# Designing a nanobody against lumazine synthase

The target was 6,7-dimethyl-8-ribityllumazine synthase: MEHFEKGVVTKAGLNGTGLRVLIVHTRWNLPVVEALVKGTVNTLQAHGVEATNIVIKDVPGAYELPFASQSLLQSAKVPFDACISIGVLIKGSTMHFEYIADATSQGLMRVGLDTRIPVIFGVLTCLTEDQAFERAGLGRGPSKGHNHGEDWAQAAIEMALLNRG

The starting nanobody, numbered sequentially rather than by an antibody scheme, was: QVQLQESGGGLVQAGGSLRLSCAASGSISSFNRVGWYRQAPGKQRELVAHSLFDVVNQYADSVKGRFTISRDNAKNTVYLQMNSLKPEDTAVYYCNAKKFKDGISRYDYWGQGTQVTVSS

This is the structural model for those sequences.
Amino acid sequence: MEHFEKGVVTKAGLNGTGLRVLIVHTRWNLPVVEALVKGTVNTLQAHGVEATNIVIKDVPGAYELPFASQSLLQSAKVPFDACISIGVLIKGSTMHFEYIADATSQGLMRVGLDTRIPVIFGVLTCLTEDQAFERAGLGRGPSKGHNHGEDWAQAAIEMALLNRG
Amino acid sequence: QVQLQESGGGLVQAGGSLRLSCAASGSISSFNRVGWYRQAPGKQRELVAHSLFDVVNQYADSVKGRFTISRDNAKNTVYLQMNSLKPEDTAVYYCNAKKFKDGISRYDYWGQGTQVTVSS
């Protein structure tokens, strides 16, 4: 797998120029969420998505992501080309994690299908805090891990371009 | 528990420049949004510029290309550089900073405001 360099992007790479992207993120597990949002935004801009075309909104938690994503996509005066819904769930001592993860996953799938706007599932569902940190590129051990926000940004651009075609 | 104090306002001729500063009494490095709003006589307060997650800056259409937001986390200060000022920019300018506490709560802090008057 290769990333296209700036000089080649316009011919064969992911070109986000002109795309308008909605990011909706949660407020739990903030250090991880903030890193994921930063990674997502930096990657969008690196692929040509202009700052004025990136809209960032926050919601309480993952359960609110499907409603907020759908409401914001549907009410936009200038349509969005993609949505990236970002959250972090870490398994606790109750069934809360499982219920929220399932509802959020299926809800976000439904939003994309119903609005016909790509919705990228940017929700980490982790068993441990260390797993979440690693997936945000904040790994505490010898390996810092990989910021999955970068992948979500690339997926958003790819799906937006597919949908335009 | 963070207090914001604006400075740098004043009277300036059209075409001139001003730099507003917003000093915070505590750390602003963890703030998710910092920005500037303004309120002209007889109008509602409006967003001028904000810095989101310290990775993207956004501006109102009326000031795009003329104003620049920046921040210095080491000095706990937010700046608004205002160039090519117009009489329409006359307003009280307010510093604003937002920090998420948890999934339920947010902190939202406002400064007292600084007057900017642009004479024609």

All structures and binding outcomes described here were predicted by computation, and none came from an assay.

## CDR3 beside the target's R27 and D58

The first variant, R106F, was predicted to be deleterious relative to the starting design, which served as the initial reference. Binder R106 had formed a salt bridge with target D58 and rested against target R27, bringing two positive charges close together. Phenylalanine removed both the repulsion and the salt bridge. The model could not place this variant reliably, so its new contacts were unknown.

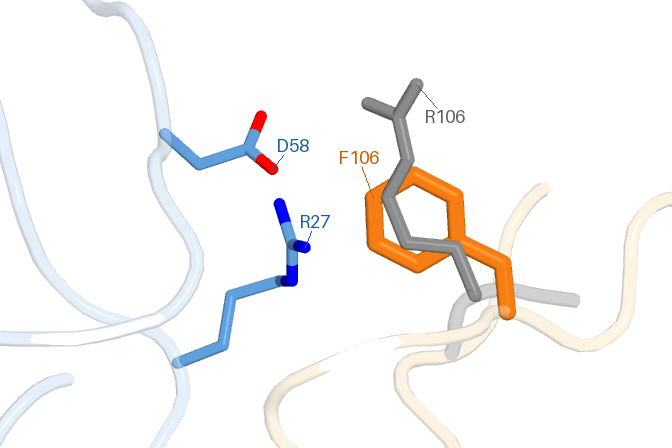
R106F is shown near target R27 and D58, with the old side chain in gray, the new one in orange and target residues in blue. Only one of the repeated predictions is pictured each time, with dashes for its possible hydrogen bonds; only those that persist from model to model count as bonds in the text.

Predicted affinity also fell with R106A. Alanine likewise gave up the bridge to target D58 and offered little surface to R27, and again no dependable binding geometry emerged. Removing the positive charge was evidently not enough, whether the replacement was large or small.

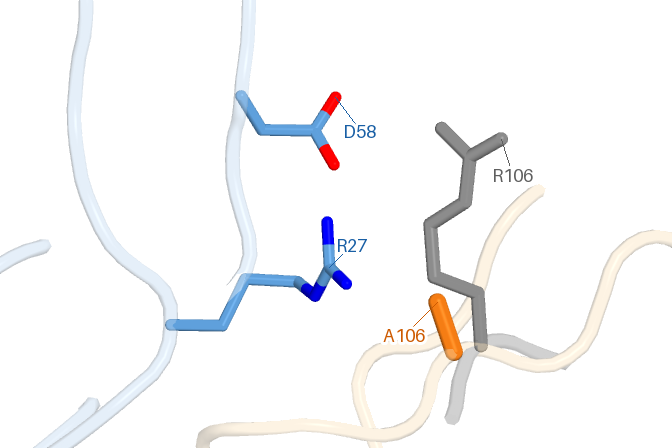
R106A is shown near target R27 and D58.

R106P was predicted to be strongly advantageous and became the reference. Proline lay against target R27 with neither the repulsion nor the salt bridge. Nearby, binder D102 gained a hydrogen bond to the backbone of target L30, while binder I104 traded its contact with W28 for a backbone hydrogen bond to R27. Because phenylalanine and alanine had also removed the charge, the likelier explanation was proline's ring, which restricts the backbone and may have held CDR3 in a suitable shape.

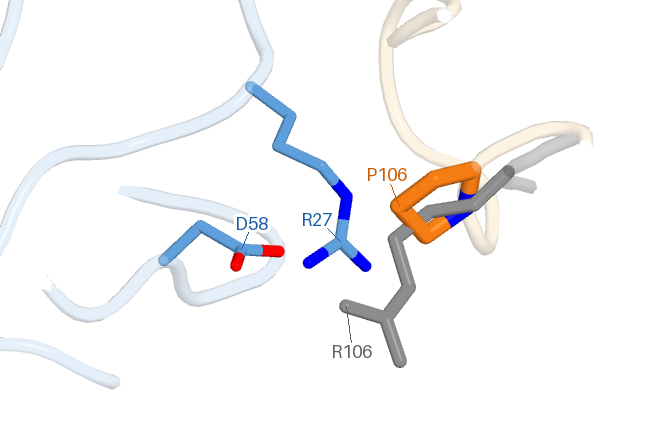
R106P is shown beside target R27 and D58.

## The CDR3 tip and the target's R27–L30 segment

The variant F100Y/G103N/S105D was much less likely to bind, by the model, and had no reliable placement. In the reference, binder F100 sat against target H25, R27, L30 and D58, G103 made a main-chain hydrogen bond with R27, and S105 only grazed R27. An added hydroxyl might have been awkward at position 100, or asparagine might have disturbed a turn suited to glycine, but the three swaps could not be separated.

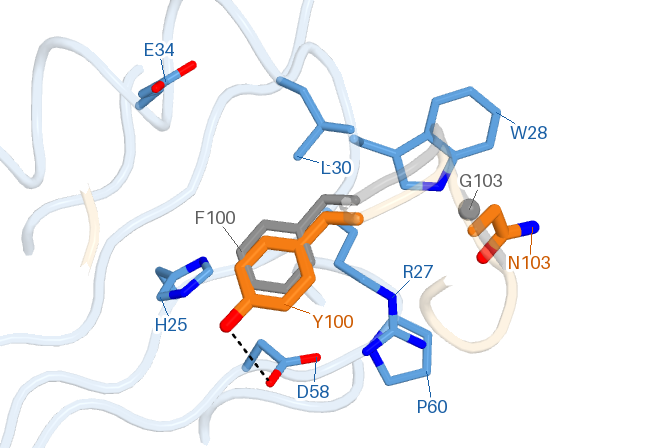
F100Y and G103N are shown with target H25, R27, W28, L30, E34, D58 and P60.

I104L was predicted to be neutral and was not kept. Leucine preserved the hydrogen bond to target R27, as expected for a bond made by the binder's backbone. Elsewhere, binder K64 gained a hydrogen bond to target T52, and D102 lost its bond to the L30 backbone. The exact branching of this side chain seemed to matter little.

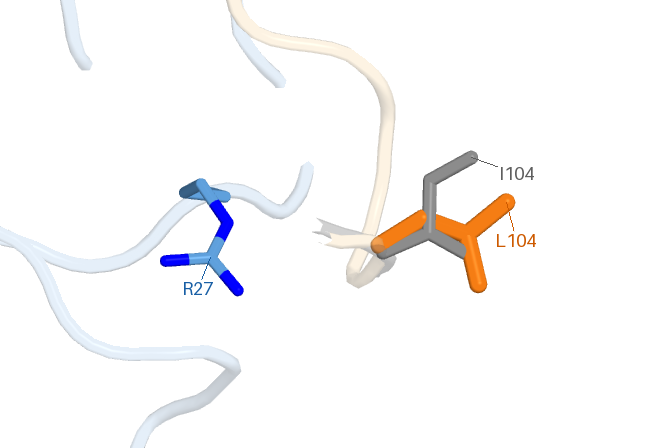
I104L is shown beside target R27.

With R33Y/D102V/I104Q, predicted affinity fell sharply, and the complex could not be modelled with confidence. Binder D102 had nestled against target W28 and L30 and hydrogen-bonded to the backbone of N29 and L30. A carboxylate suits exposed backbone amides, whereas valine's side chain cannot form such bonds. That loss was a plausible cause, although the swaps at R33, which had only brushed target I56, and at I104 could have contributed.

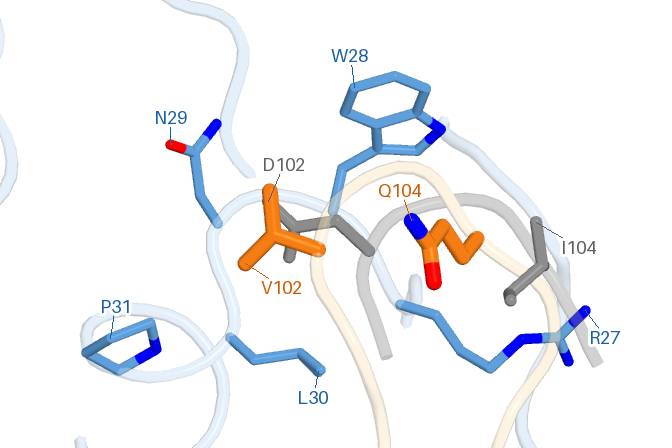
D102V and I104Q are shown with target R27, W28, N29, L30 and P31.

## Contacts across the CDR loops

F53E/S105Y/P106Q was predicted to be severely damaging, and no trustworthy complex was obtained. Binder F53, in CDR2, had covered target H25, E34, V37 and K38, where a helix meets a strand. Glutamate replaced that broad nonpolar surface with a negative charge, probably unwelcome near E34. The variant also removed the proline at 106 and put a large ring at the lightly engaged position 105, so no single swap could be blamed.

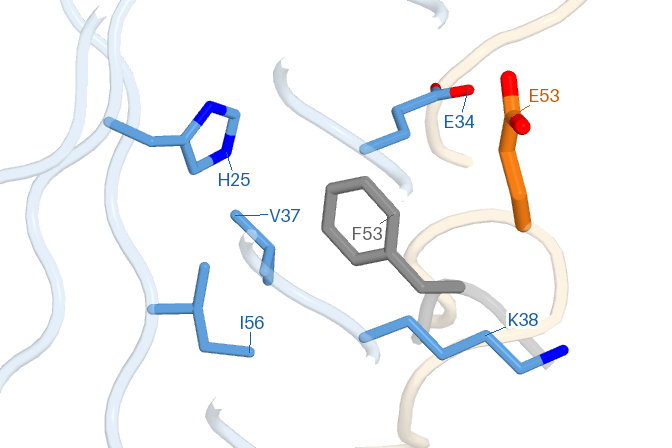
F53E is shown with target H25, E34, V37, K38 and I56.

The model rated R33T/Q58M/D102F far less likely to bind and found no convincing position for it. Binder Q58 had hydrogen-bonded to the backbone of target A51 and I54, a role that methionine could not readily fill. Phenylalanine at 102 similarly lacked the polar group that had engaged the target's N29 and L30. Losing backbone recognition in two places may have explained the decline, though the effect of shortening binder R33 was unresolved.

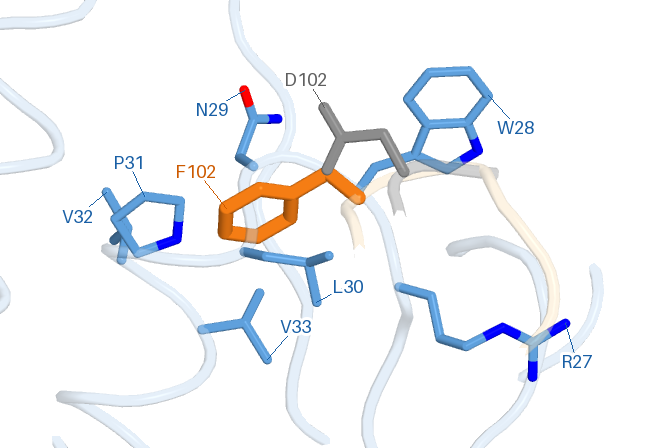
D102F is shown with target residues R27 through V33, with the variant laid onto the earlier design's pose.

The single swap G103F was predicted to be strongly deleterious. The new ring lay against target W28, but the main-chain hydrogen bond that glycine had made with R27 was gone, as was the bond from binder D102 to the L30 backbone. Glycine can adopt backbone angles that other residues resist, and the loop tip probably relied on that freedom. An aromatic contact did not make up for the lost bonds.

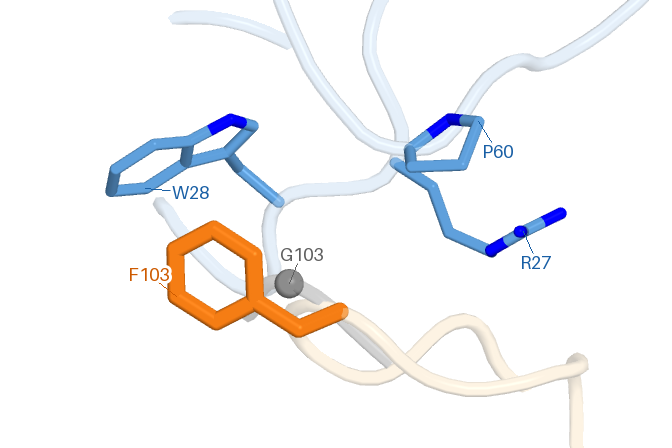
G103F is shown with target R27, W28 and P60.

## CDR2 between the target's helix and strand

Predicted affinity rose with V56L, which joined R106P in the reference. Valine at binder position 56 had touched target V41 and A51. Leucine kept these contacts and also reached the target's strand residues I54 and I56. Its extra length apparently filled this hydrophobic patch more completely without introducing a polar group.

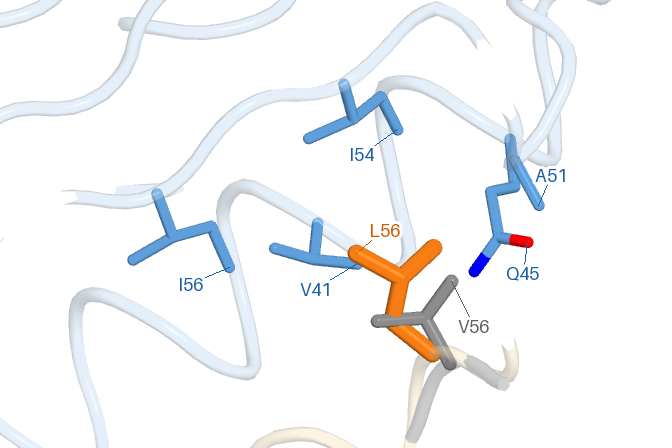
V56L is shown with target V41, Q45, A51, I54 and I56.

L52W/L56R/P106L was predicted to be highly damaging, with no well-defined binding mode. Arginine put a charge at the position where leucine had met target V41, A51, I54 and I56. Tryptophan added considerable bulk where binder L52 had leaned on target I56, and CDR3 lost its proline. Any of these changes could have been costly.

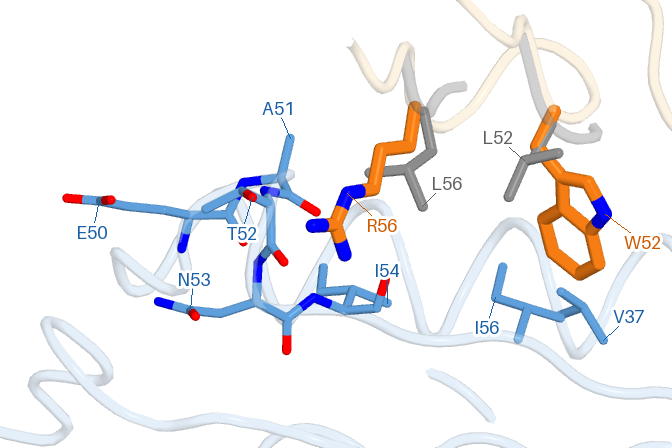
L56R and L52W are shown with target V37, A51, I54, I56 and neighboring residues, with the variant laid onto the earlier design's pose.

For L52K/F53K/Q58L, too, predicted affinity fell steeply and the nanobody's placement was uncertain. The lysines replaced nonpolar side chains that had both contacted target I56, with F53 also covering V37 and its neighbors. Although target E34 offered an opposite charge, K38 offered a like one. Leucine at binder position 58 also could not reproduce glutamine's bonds to the target backbone. Together, the swaps probably mismatched both the nonpolar and polar parts of this surface.

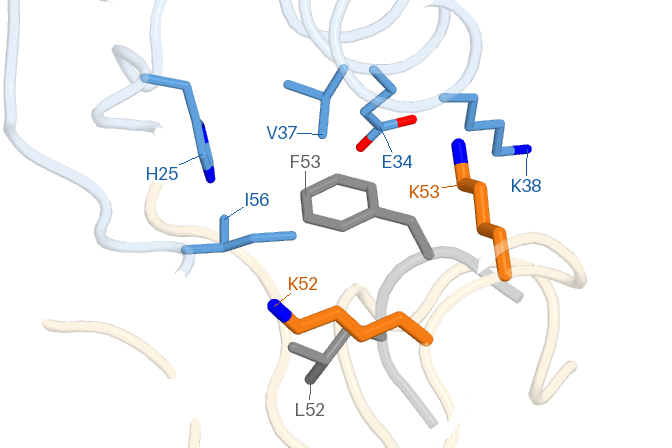
F53K and L52K are shown with target H25, E34, V37, K38 and I56, with the variant laid onto the earlier design's pose.

## The flanks of CDR3

F100L was predicted to be tolerated, without a clear gain, so the reference was unchanged. Leucine stayed against target L30 and D58 but no longer reached H25 and R27, and binder D102 lost its hydrogen bond to the N29 backbone. Position 100 apparently did not require an aromatic ring.

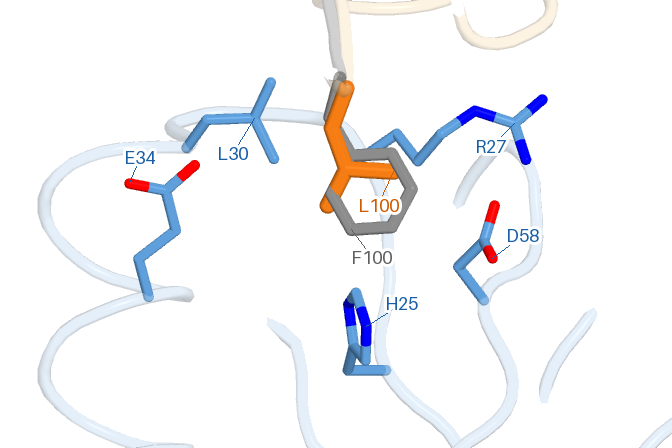
F100L is shown with target H25, R27, L30, E34 and D58.

S105P left predicted affinity essentially unchanged and was not carried forward. Proline, like serine, made only glancing contact with target R27. The benefit of proline at position 106 therefore did not extend to its neighbor.

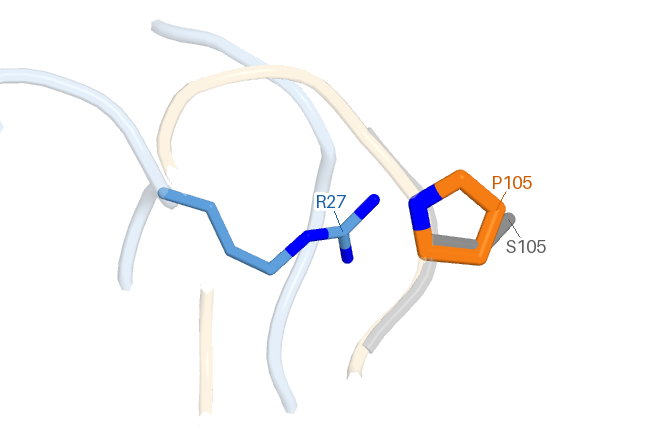
S105P is shown near target R27.

K98R/F100L/K101R was predicted to be beneficial and became the reference. Binder K98 had made no persistent target contact, but arginine formed a salt bridge with D58, the acid once paired with binder R106. L100 now touched target H25, R27, L30, E34 and D58, while R101, like the lysine before it, only skimmed R27 and L30. The gain came despite the loss of binder N32's hydrogen bond to target E34 and of the contacts from binder R33 and L52 to target I56. Since F100L alone had been neutral, the new salt bridge was an attractive explanation, but K98R was never tested by itself.

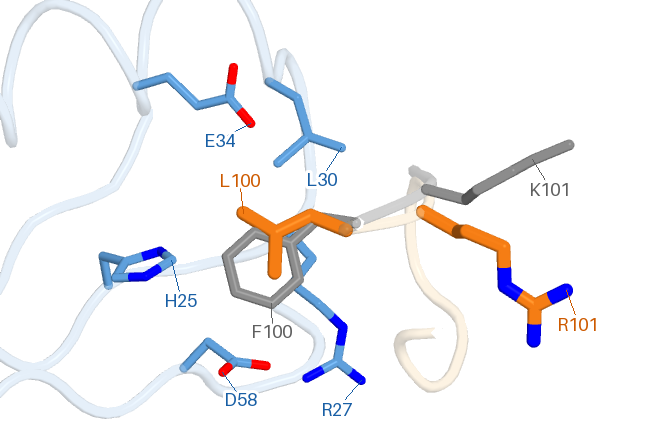
F100L and K101R are shown with target H25, R27, L30, E34 and D58.

## What the target favors in a binder

The best design carried V56L/K98R/F100L/K101R/R106P. It had a confidently modelled interface and was predicted to be far more likely to bind than the starting nanobody.

Its sequence was: QVQLQESGGGLVQAGGSLRLSCAASGSISSFNRVGWYRQAPGKQRELVAHSLFDVLNQYADSVKGRFTISRDNAKNTVYLQMNSLKPEDTAVYYCNARKLRDGISPYDYWGQGTQVTVSS

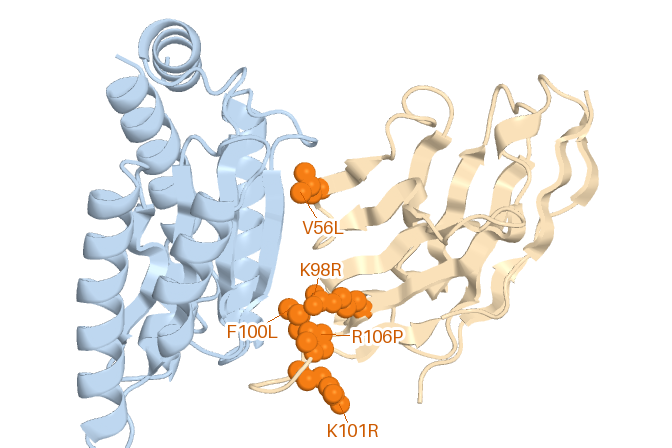
The final complex is shown with the target in pale blue, the binder in pale orange and side chains that differ from the start as orange spheres.

In CDR2, the predictions favored nonpolar side chains over the target's helix and adjoining strand: F53 against H25, E34, V37 and I56, V55 against K38, V41 and N42, and leucine rather than valine at 56 against V41, A51 and I54. Hydrogen bonds bordered this patch, from the backbone of binder V55 to target Q45 and from binder Q58 to the backbone of A51 and I54.

In CDR3, they favored a loop shaped to follow the target's R27–L30 segment. Glycine at 103 and proline at 106 were the best-supported choices, with the backbone at 103 and 104 bonding to target R27. The best design also had aspartate at 102 beside target W28 and L30, and arginine at 98 paired with D58. Phenylalanine or leucine suited position 100, and positions 104 and 105 accepted the single swaps tried.

The predictions argued against a bulky ring at binder position 103 and against phenylalanine or alanine at 106. They also disfavored charges at 52, 53 and 56 and nonpolar replacements for Q58 or D102, although that evidence came only from variants with several swaps.